Mutations in a minibinder against a GCN5-related N-acetyltransferase

The target is a GCN5-related N-acetyltransferase from Pseudopedobacter.

Target sequence: MSAAIYLRELSIEDAEILYKWRNEPEIWVFTKFRPLTEVTLETETKWLKKVLNNKNEYRFAICLSQDDKYVGNVQLLNVENGNAELHIFVGVRTLWGKGIGKAATINILDFAFYELKLESIFLEVHKENKKAKGIYNSLGFRELNRKGQEGNTFAYMELRSKSYRMNCEKLKLKKVS

Starting binder sequence: MDDDDKEALKLIKKIAKILKKKADEKGYVLEVFYLLYKGKWYLYISLFDKNDPSNRKRLVIKIS

Modelled complex:
Amino acid sequence: MSAAIYLRELSIEDAEILYKWRNEPEIWVFTKFRPLTEVTLETETKWLKKVLNNKNEYRFAICLSQDDKYVGNVQLLNVENGNAELHIFVGVRTLWGKGIGKAATINILDFAFYELKLESIFLEVHKENKKAKGIYNSLGFRELNRKGQEGNTFAYMELRSKSYRMNCEKLKLKKVS
Amino acid sequence: MDDDDKEALKLIKKIAKILKKKADEKGYVLEVFYLLYKGKWYLYISLFDKNDPSNRKRLVIKIS
Repeated sequence: MSAAIYLRELSIEDAEILYKWRNEPEIWVFTKFRPLTEVTLETETKWLKKVLNNKNEYRFAICLSQDDKYVGNVQLLNVENGNAELHIFVGVRTLWGKGIGKAATINILDFAFYELKLESIFLEVHKENKKAKGIYNSLGFRELNRKGQEGNTFAYMELRSKSYRMNCEKLKLKKVS
Repeated sequence: MDDDDKEALKLIKKIAKILKKKADEKGYVLEVFYLLYKGKWYLYISLFDKNDPSNRKRLVIKIS
């Protein structure tokens, strides 16, 4: 059963939850995020004010459909020349393993390819994060053999628009109303 | 989002729930993804055979 979520634009008020997640190291074990000091609400709020004005980014809150609970982030960064980088996390650890990350990834890919009409989406995934790699493989991402971060713990993956659309046929609907 | 848009979304969610059940009975998966962007709801709907998930039919609906 697919997780019942929706995406909405990330807002400055989300800092009230997000800064707490920043201070939970278990969330970030498969990421590059390593804060030197505790993140405060003030620091997170200022950061959000800065990044939410960035026109090369689309940042969304992942919310549960049932109660609108804010549970994670998914975003497209460095949107340029038909390309973007995908970043995602689920901040509520008791909700891990319930398909939320996959559902949010599909949702933002649909936005990227059908609304923004991007050519390619890239991501980095920790080589030991087998669950995330399995999800990305199932969606048509392919690992790139590219030099740049040699010997690092992260794999670099790409999904092209044409590959994504080949896995999906357009449904013809005739409107009754 | 105005009140008409809110009611339309509620109705679509109820219809989607019924259609998901009917699809499942016939061996298909119906997925609906909801995105709120710049005050508008976008619905990304896919339908696929449980045994061939790479062959998805897709519809995009914008509720303005």

All structures here are models, and the effects on binding are estimated from them without any experimental test.

The first candidate puts p.Tyr44Val into the starting binder, the initial baseline, and would seem to leave predicted affinity lower. In the binder's second strand, Tyr44 lies against Asp110 and Phe111 of a target helix. With valine the model finds no reliable placement for the binder, perhaps because the short side chain cannot cover the surface that the ring does.

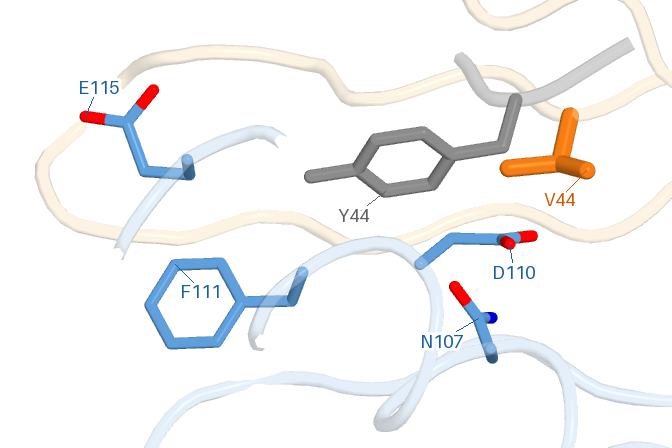
Binder p.Tyr44Val near target Asp110 and Phe111, with the old side chain gray, the new one orange and target residues blue. Each close-up shows one of several predicted models, with close polar atoms joined by dashes; only those that persist from model to model count as bonds in the text.

Swapping in p.Tyr34Phe and p.Leu35Ala is predicted to make a much weaker binder. In the binder's first strand, Tyr34 rests on target Tyr6 and hydrogen-bonds through its backbone to target Leu7 and Asn107, while its neighbor Leu35 nestles among target Leu7, Phe60 and Phe111. No dependable complex emerges. Lost hydrophobic bulk at 35 is a plausible cause, but it cannot be separated from the lost hydroxyl at 34.

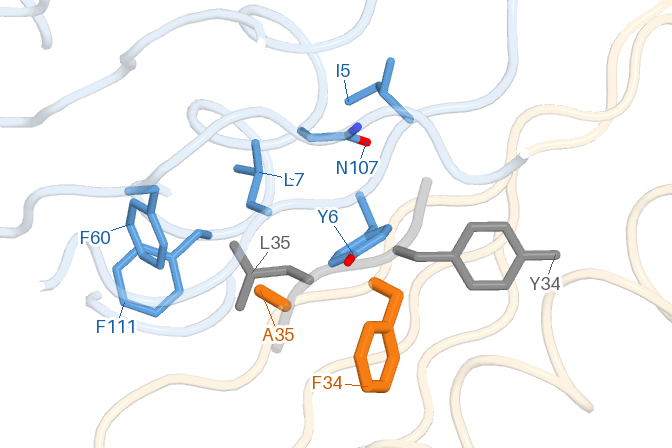
Binder p.Tyr34Phe and p.Leu35Ala with target Tyr6, Leu7, Phe60, Asn107 and Phe111.

If p.Tyr44His and p.Arg56Ala are introduced, the computed verdict is severe impairment. Histidine offers target Asp110 and Phe111 a smaller, more polar ring. Alanine shortens a binder loop residue that touches target Cys168 and shares a backbone hydrogen bond with target Asn167. The binding mode becomes uncertain, and this pair alone cannot show which mutation is responsible.

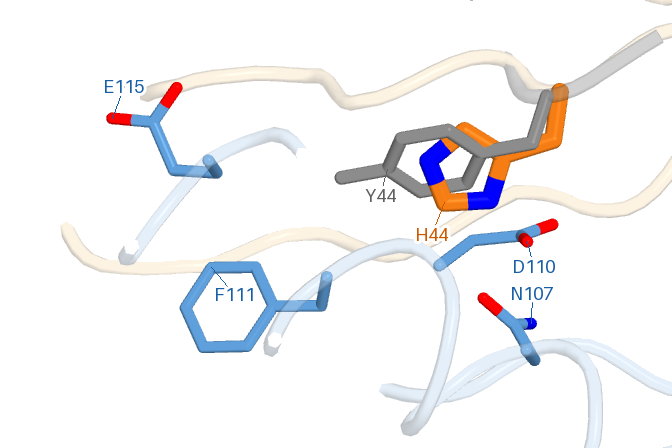
Binder p.Tyr44His with target Asn107, Asp110, Phe111 and Glu115.

On its own, p.Arg56Ala is flagged as making little difference to predicted affinity. Binder Ala56 only grazes target Cys168, the bond to target Asn167 disappears, and binder Arg58 stops packing against target Asp110. These losses appear tolerable, which points to His44 as the main liability in the previous pair. The baseline remains the starting design.

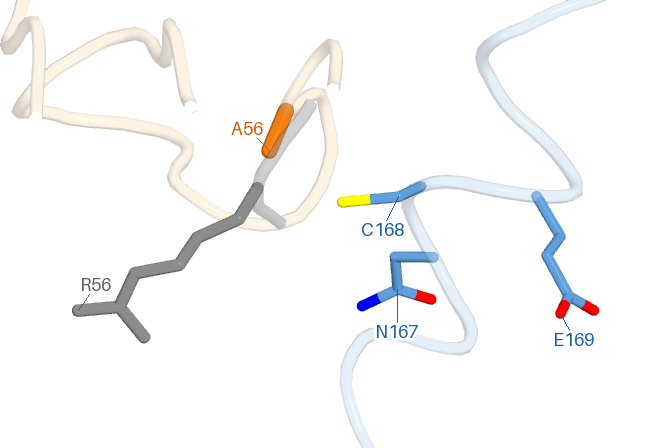
Binder p.Arg56Ala beside target Asn167, Cys168 and Glu169.

It would seem that p.Val60Lys lowers modeled affinity. Val60, in the binder's third strand, leans on target Tyr114, and with lysine the binder cannot be placed with confidence. A long, positively charged chain may be a poor substitute for compact packing against that ring.

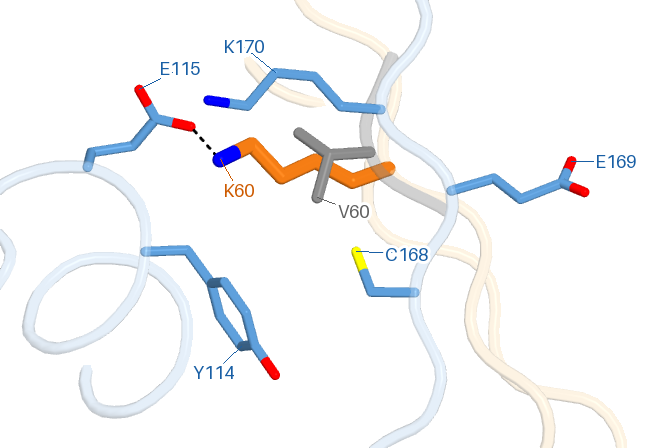
Binder p.Val60Lys near target Tyr114, Glu115 and Lys170.

Swapping in p.Tyr37Asp is expected to weaken binding greatly. Binder Tyr37 lies against target Glu9 and the aromatic cluster of Tyr58, Phe60 and Phe111. Aspartate removes the ring and brings a negative charge toward the target's glutamate, and either change could explain why the candidate has no trustworthy docking.

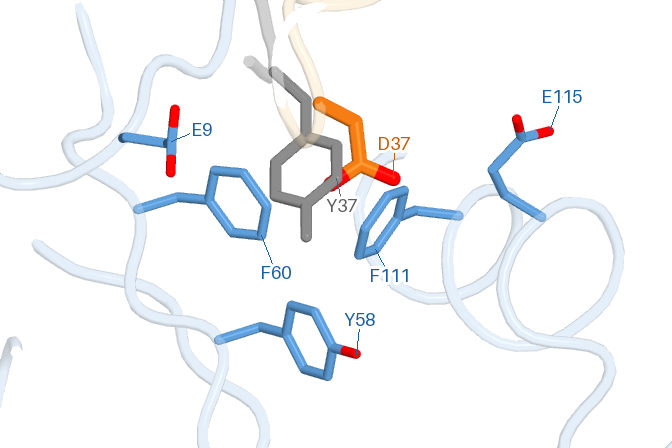
Binder p.Tyr37Asp, laid onto the baseline's pose, with target Glu9, Tyr58, Phe60 and Phe111.

If p.Ser54Ala is introduced, the prediction is impaired binding. Ser54, in a binder loop, merely brushes target Asn167, and alanine keeps no consistent contact. Elsewhere, binder Lys13 gains a hydrogen bond to the backbone of target Ser65, binder Tyr42 gains one to target Glu115, and binder Arg58 shifts its packing from target Asp110 to Tyr164. These contacts do not explain the decline.

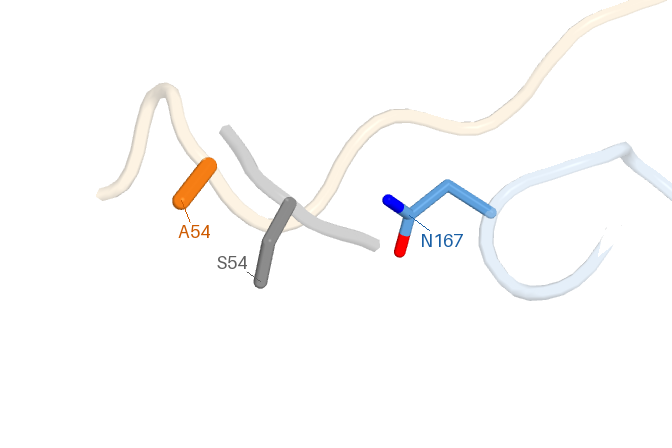
Binder p.Ser54Ala beside target Asn167.

The flag on p.Tyr42His is a predicted affinity gain. In the binder's second strand, Tyr42 presses against target Glu115, which histidine hardly reaches. Binder Leu9 now meets target Tyr6, while binder Arg58 loses its packing against target Asp110. The smaller ring may let the binder settle more comfortably, although the local contact offers no clear reason. This candidate becomes the baseline.

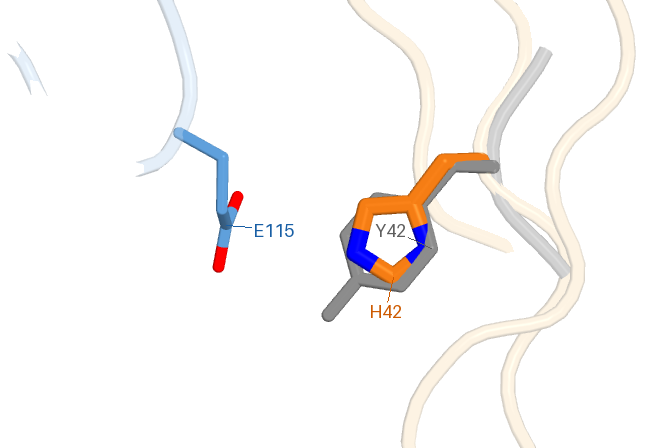
Binder p.Tyr42His beside target Glu115.

Together, p.Tyr34His and p.Lys57Ile would seem to leave predicted affinity far lower. Binder Tyr34 covers target Tyr6 and pairs with the backbone of target Leu7, whereas binder Lys57 only skims target Asn167 and Cys168. The model no longer settles on a complex. Disturbance of the paired strand is a reasonable suspicion, but neither mutation is tested alone.

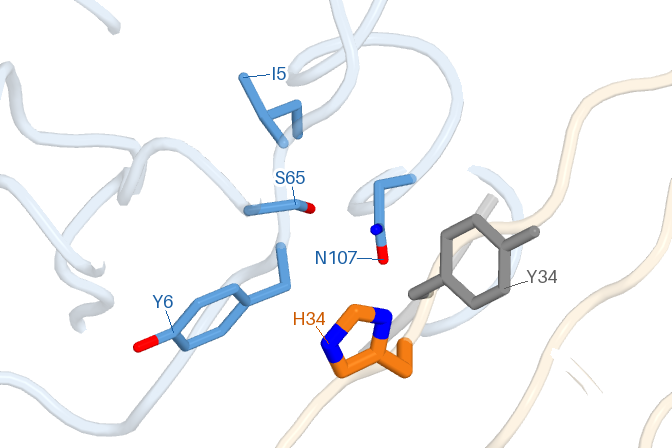
Binder p.Tyr34His with target Ile5, Tyr6, Ser65 and Asn107.

Swapping in p.Phe33Tyr is predicted to give a stronger binder. Either ring sits against Ala103, Ile106 and Asn107 on the target helix, so the contacts do not account for the gain. The hydroxyl may suit this partly polar surface, though no new hydrogen bond appears. The mutation joins His42 in the baseline.

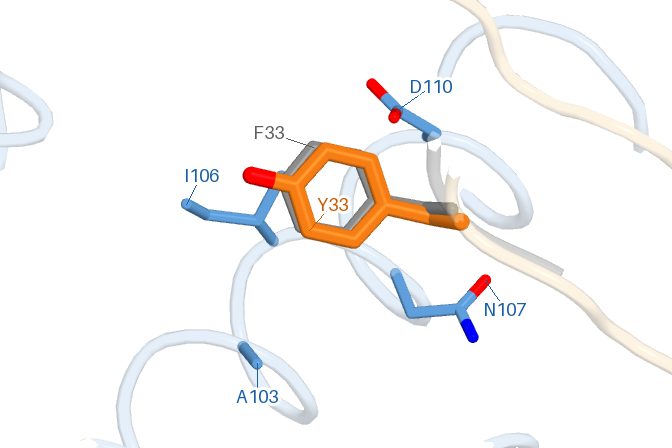
Binder p.Phe33Tyr with target Ala103, Ile106, Asn107 and Asp110.

If p.Lys13Leu and p.Leu35Ala are introduced, modeled binding suffers badly. Lys13, on the binder's helix, touches target Ser65, and binder Leu35 fills the space among target Leu7, Phe60 and Phe111. No credible bound arrangement remains. Both candidates containing Ala35 fare very poorly, which suggests that the leucine matters, although each carries another mutation that could contribute.

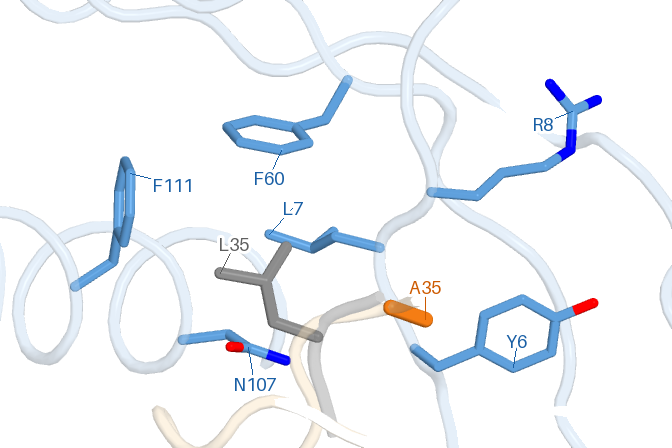
Binder p.Leu35Ala with target Leu7, Phe60 and Phe111.

The pair p.Tyr44Phe and p.Arg58Lys is flagged for a gain in computed affinity. Binder Phe44 keeps the contacts with target Asp110 and Phe111, so the hydroxyl appears dispensable. Binder Lys58 retains the salt bridge to target Asp110 and the packing against target Tyr114, but gives up arginine's hydrogen bond to target Tyr164 and its backbone pairing with target Glu169. The binder shifts, bringing its Met1, Lys6 and His42 against target Arg8, Asp68 and Glu115, respectively. Neither mutation can be credited separately, and both enter the baseline.

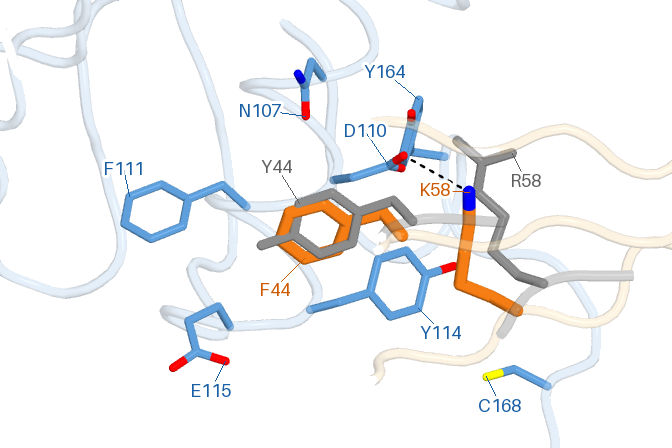
Binder p.Tyr44Phe and p.Arg58Lys with target Asp110, Phe111, Tyr114 and Tyr164.

It would seem that p.Leu36Asn with p.Val60His leaves predicted affinity about where it was. Binder Asn36 still touches target Arg8 and pairs with the backbone of target Leu7, but loses the backbone bond to target Glu9. Binder His60 keeps the contact with target Tyr114, also reaches target Glu115 and Lys170, and forms backbone bonds with target Glu169 and Leu171. Binder Phe44 picks up target Tyr114, while binder Lys6 leaves target Asp68. The added contacts bring no evident benefit, and the baseline stands.

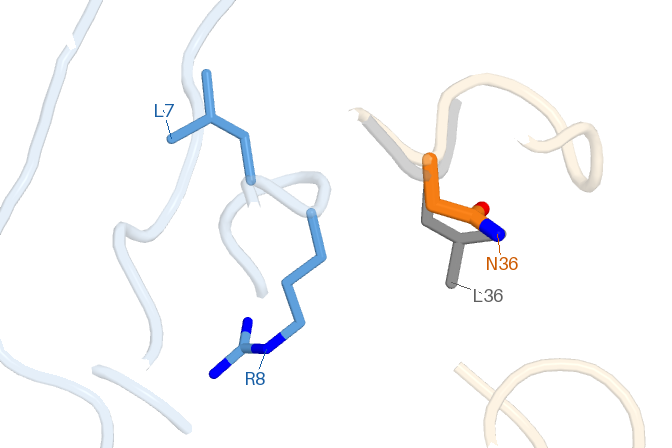
Binder p.Leu36Asn with target Leu7 and Arg8.

Swapping in p.Tyr37Gly is expected to leave a far weaker binder. Glycine removes the whole side chain that meets target Glu9, Tyr58, Phe60 and Phe111, and the binder's placement becomes unreliable. Since glycine and aspartate both do so poorly, loss of the ring is a likelier common cause than charge, though both may also destabilize the strand.

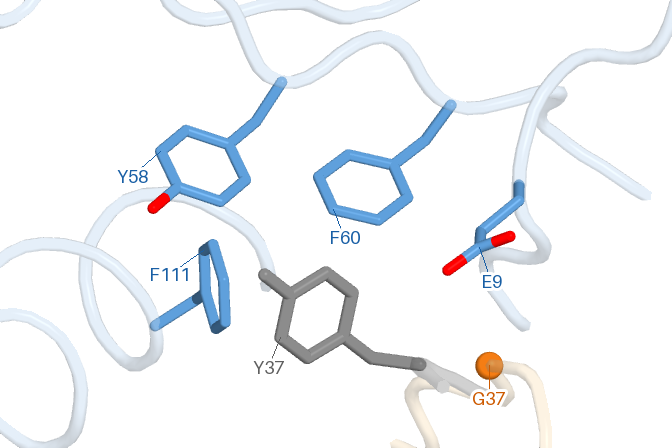
Binder p.Tyr37Gly with target Glu9, Tyr58, Phe60 and Phe111.

If p.Val60His is introduced alone, the predicted verdict is essentially no change. The binder shifts, its residue 60 trades target Tyr114 for Glu115, and its Lys6 loses target Asp68. Histidine thus seems tolerated where lysine, on an earlier baseline, is not, perhaps because it is mostly uncharged. The result also implies that p.Leu36Asn is roughly neutral alongside it. Neither is carried forward.

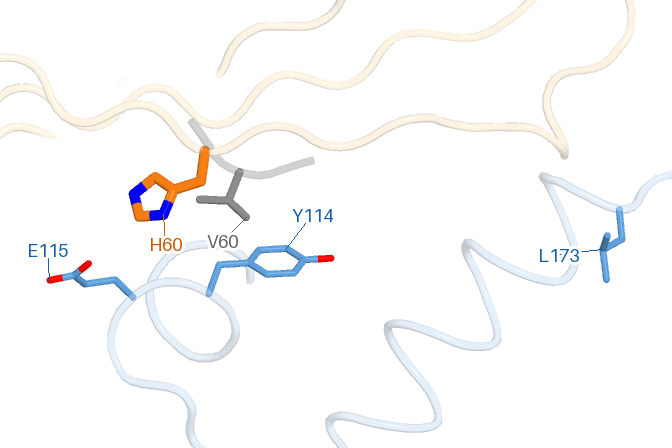
Binder p.Val60His with target Tyr114, Glu115 and Leu173.

The best design overall carries p.Phe33Tyr, p.Tyr42His, p.Tyr44Phe and p.Arg58Lys. It is predicted to bind far better than the starting design, and its interface is modeled with confidence.

Final binder sequence: MDDDDKEALKLIKKIAKILKKKADEKGYVLEVYYLLYKGKWHLFISLFDKNDPSNRKKLVIKIS

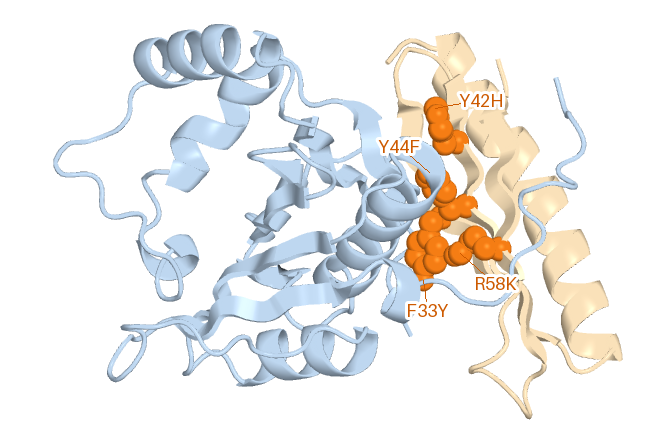
The final complex, with the target pale blue, the binder pale orange and the side chains that differ from the start as orange spheres.

The predictions favor a binder whose first strand pairs with the target's backbone at Leu7 and Glu9, through binder positions 34 and 36, and presents large hydrophobic or aromatic side chains. Binder Tyr37 against target Tyr58, Phe60 and Phe111 has the clearest support. Binder Leu35 among target Leu7, Phe60 and Phe111, and binder Tyr34 on target Tyr6, also look worth keeping, on the evidence of paired mutations. At binder position 33, tyrosine is preferred to phenylalanine.

Along the target helix, the models favor a six-membered aromatic ring at binder position 44 against target Phe111, and histidine over tyrosine at binder position 42. The best design also keeps positive residues at 58 and 62 for salt bridges to target Asp110 and Glu115, though removing those charges is untested. Valine or histidine serves at binder position 60.

In the binder, the predictions argue against removing the ring at 37, placing valine or histidine at 44, lysine at 60 or alanine at 54, and probably against shrinking Leu35. Extra contacts with the target's C-terminal stretch bring no predicted advantage in themselves, and the gains come from modest substitutions that preserve the hydrophobic center of the interface.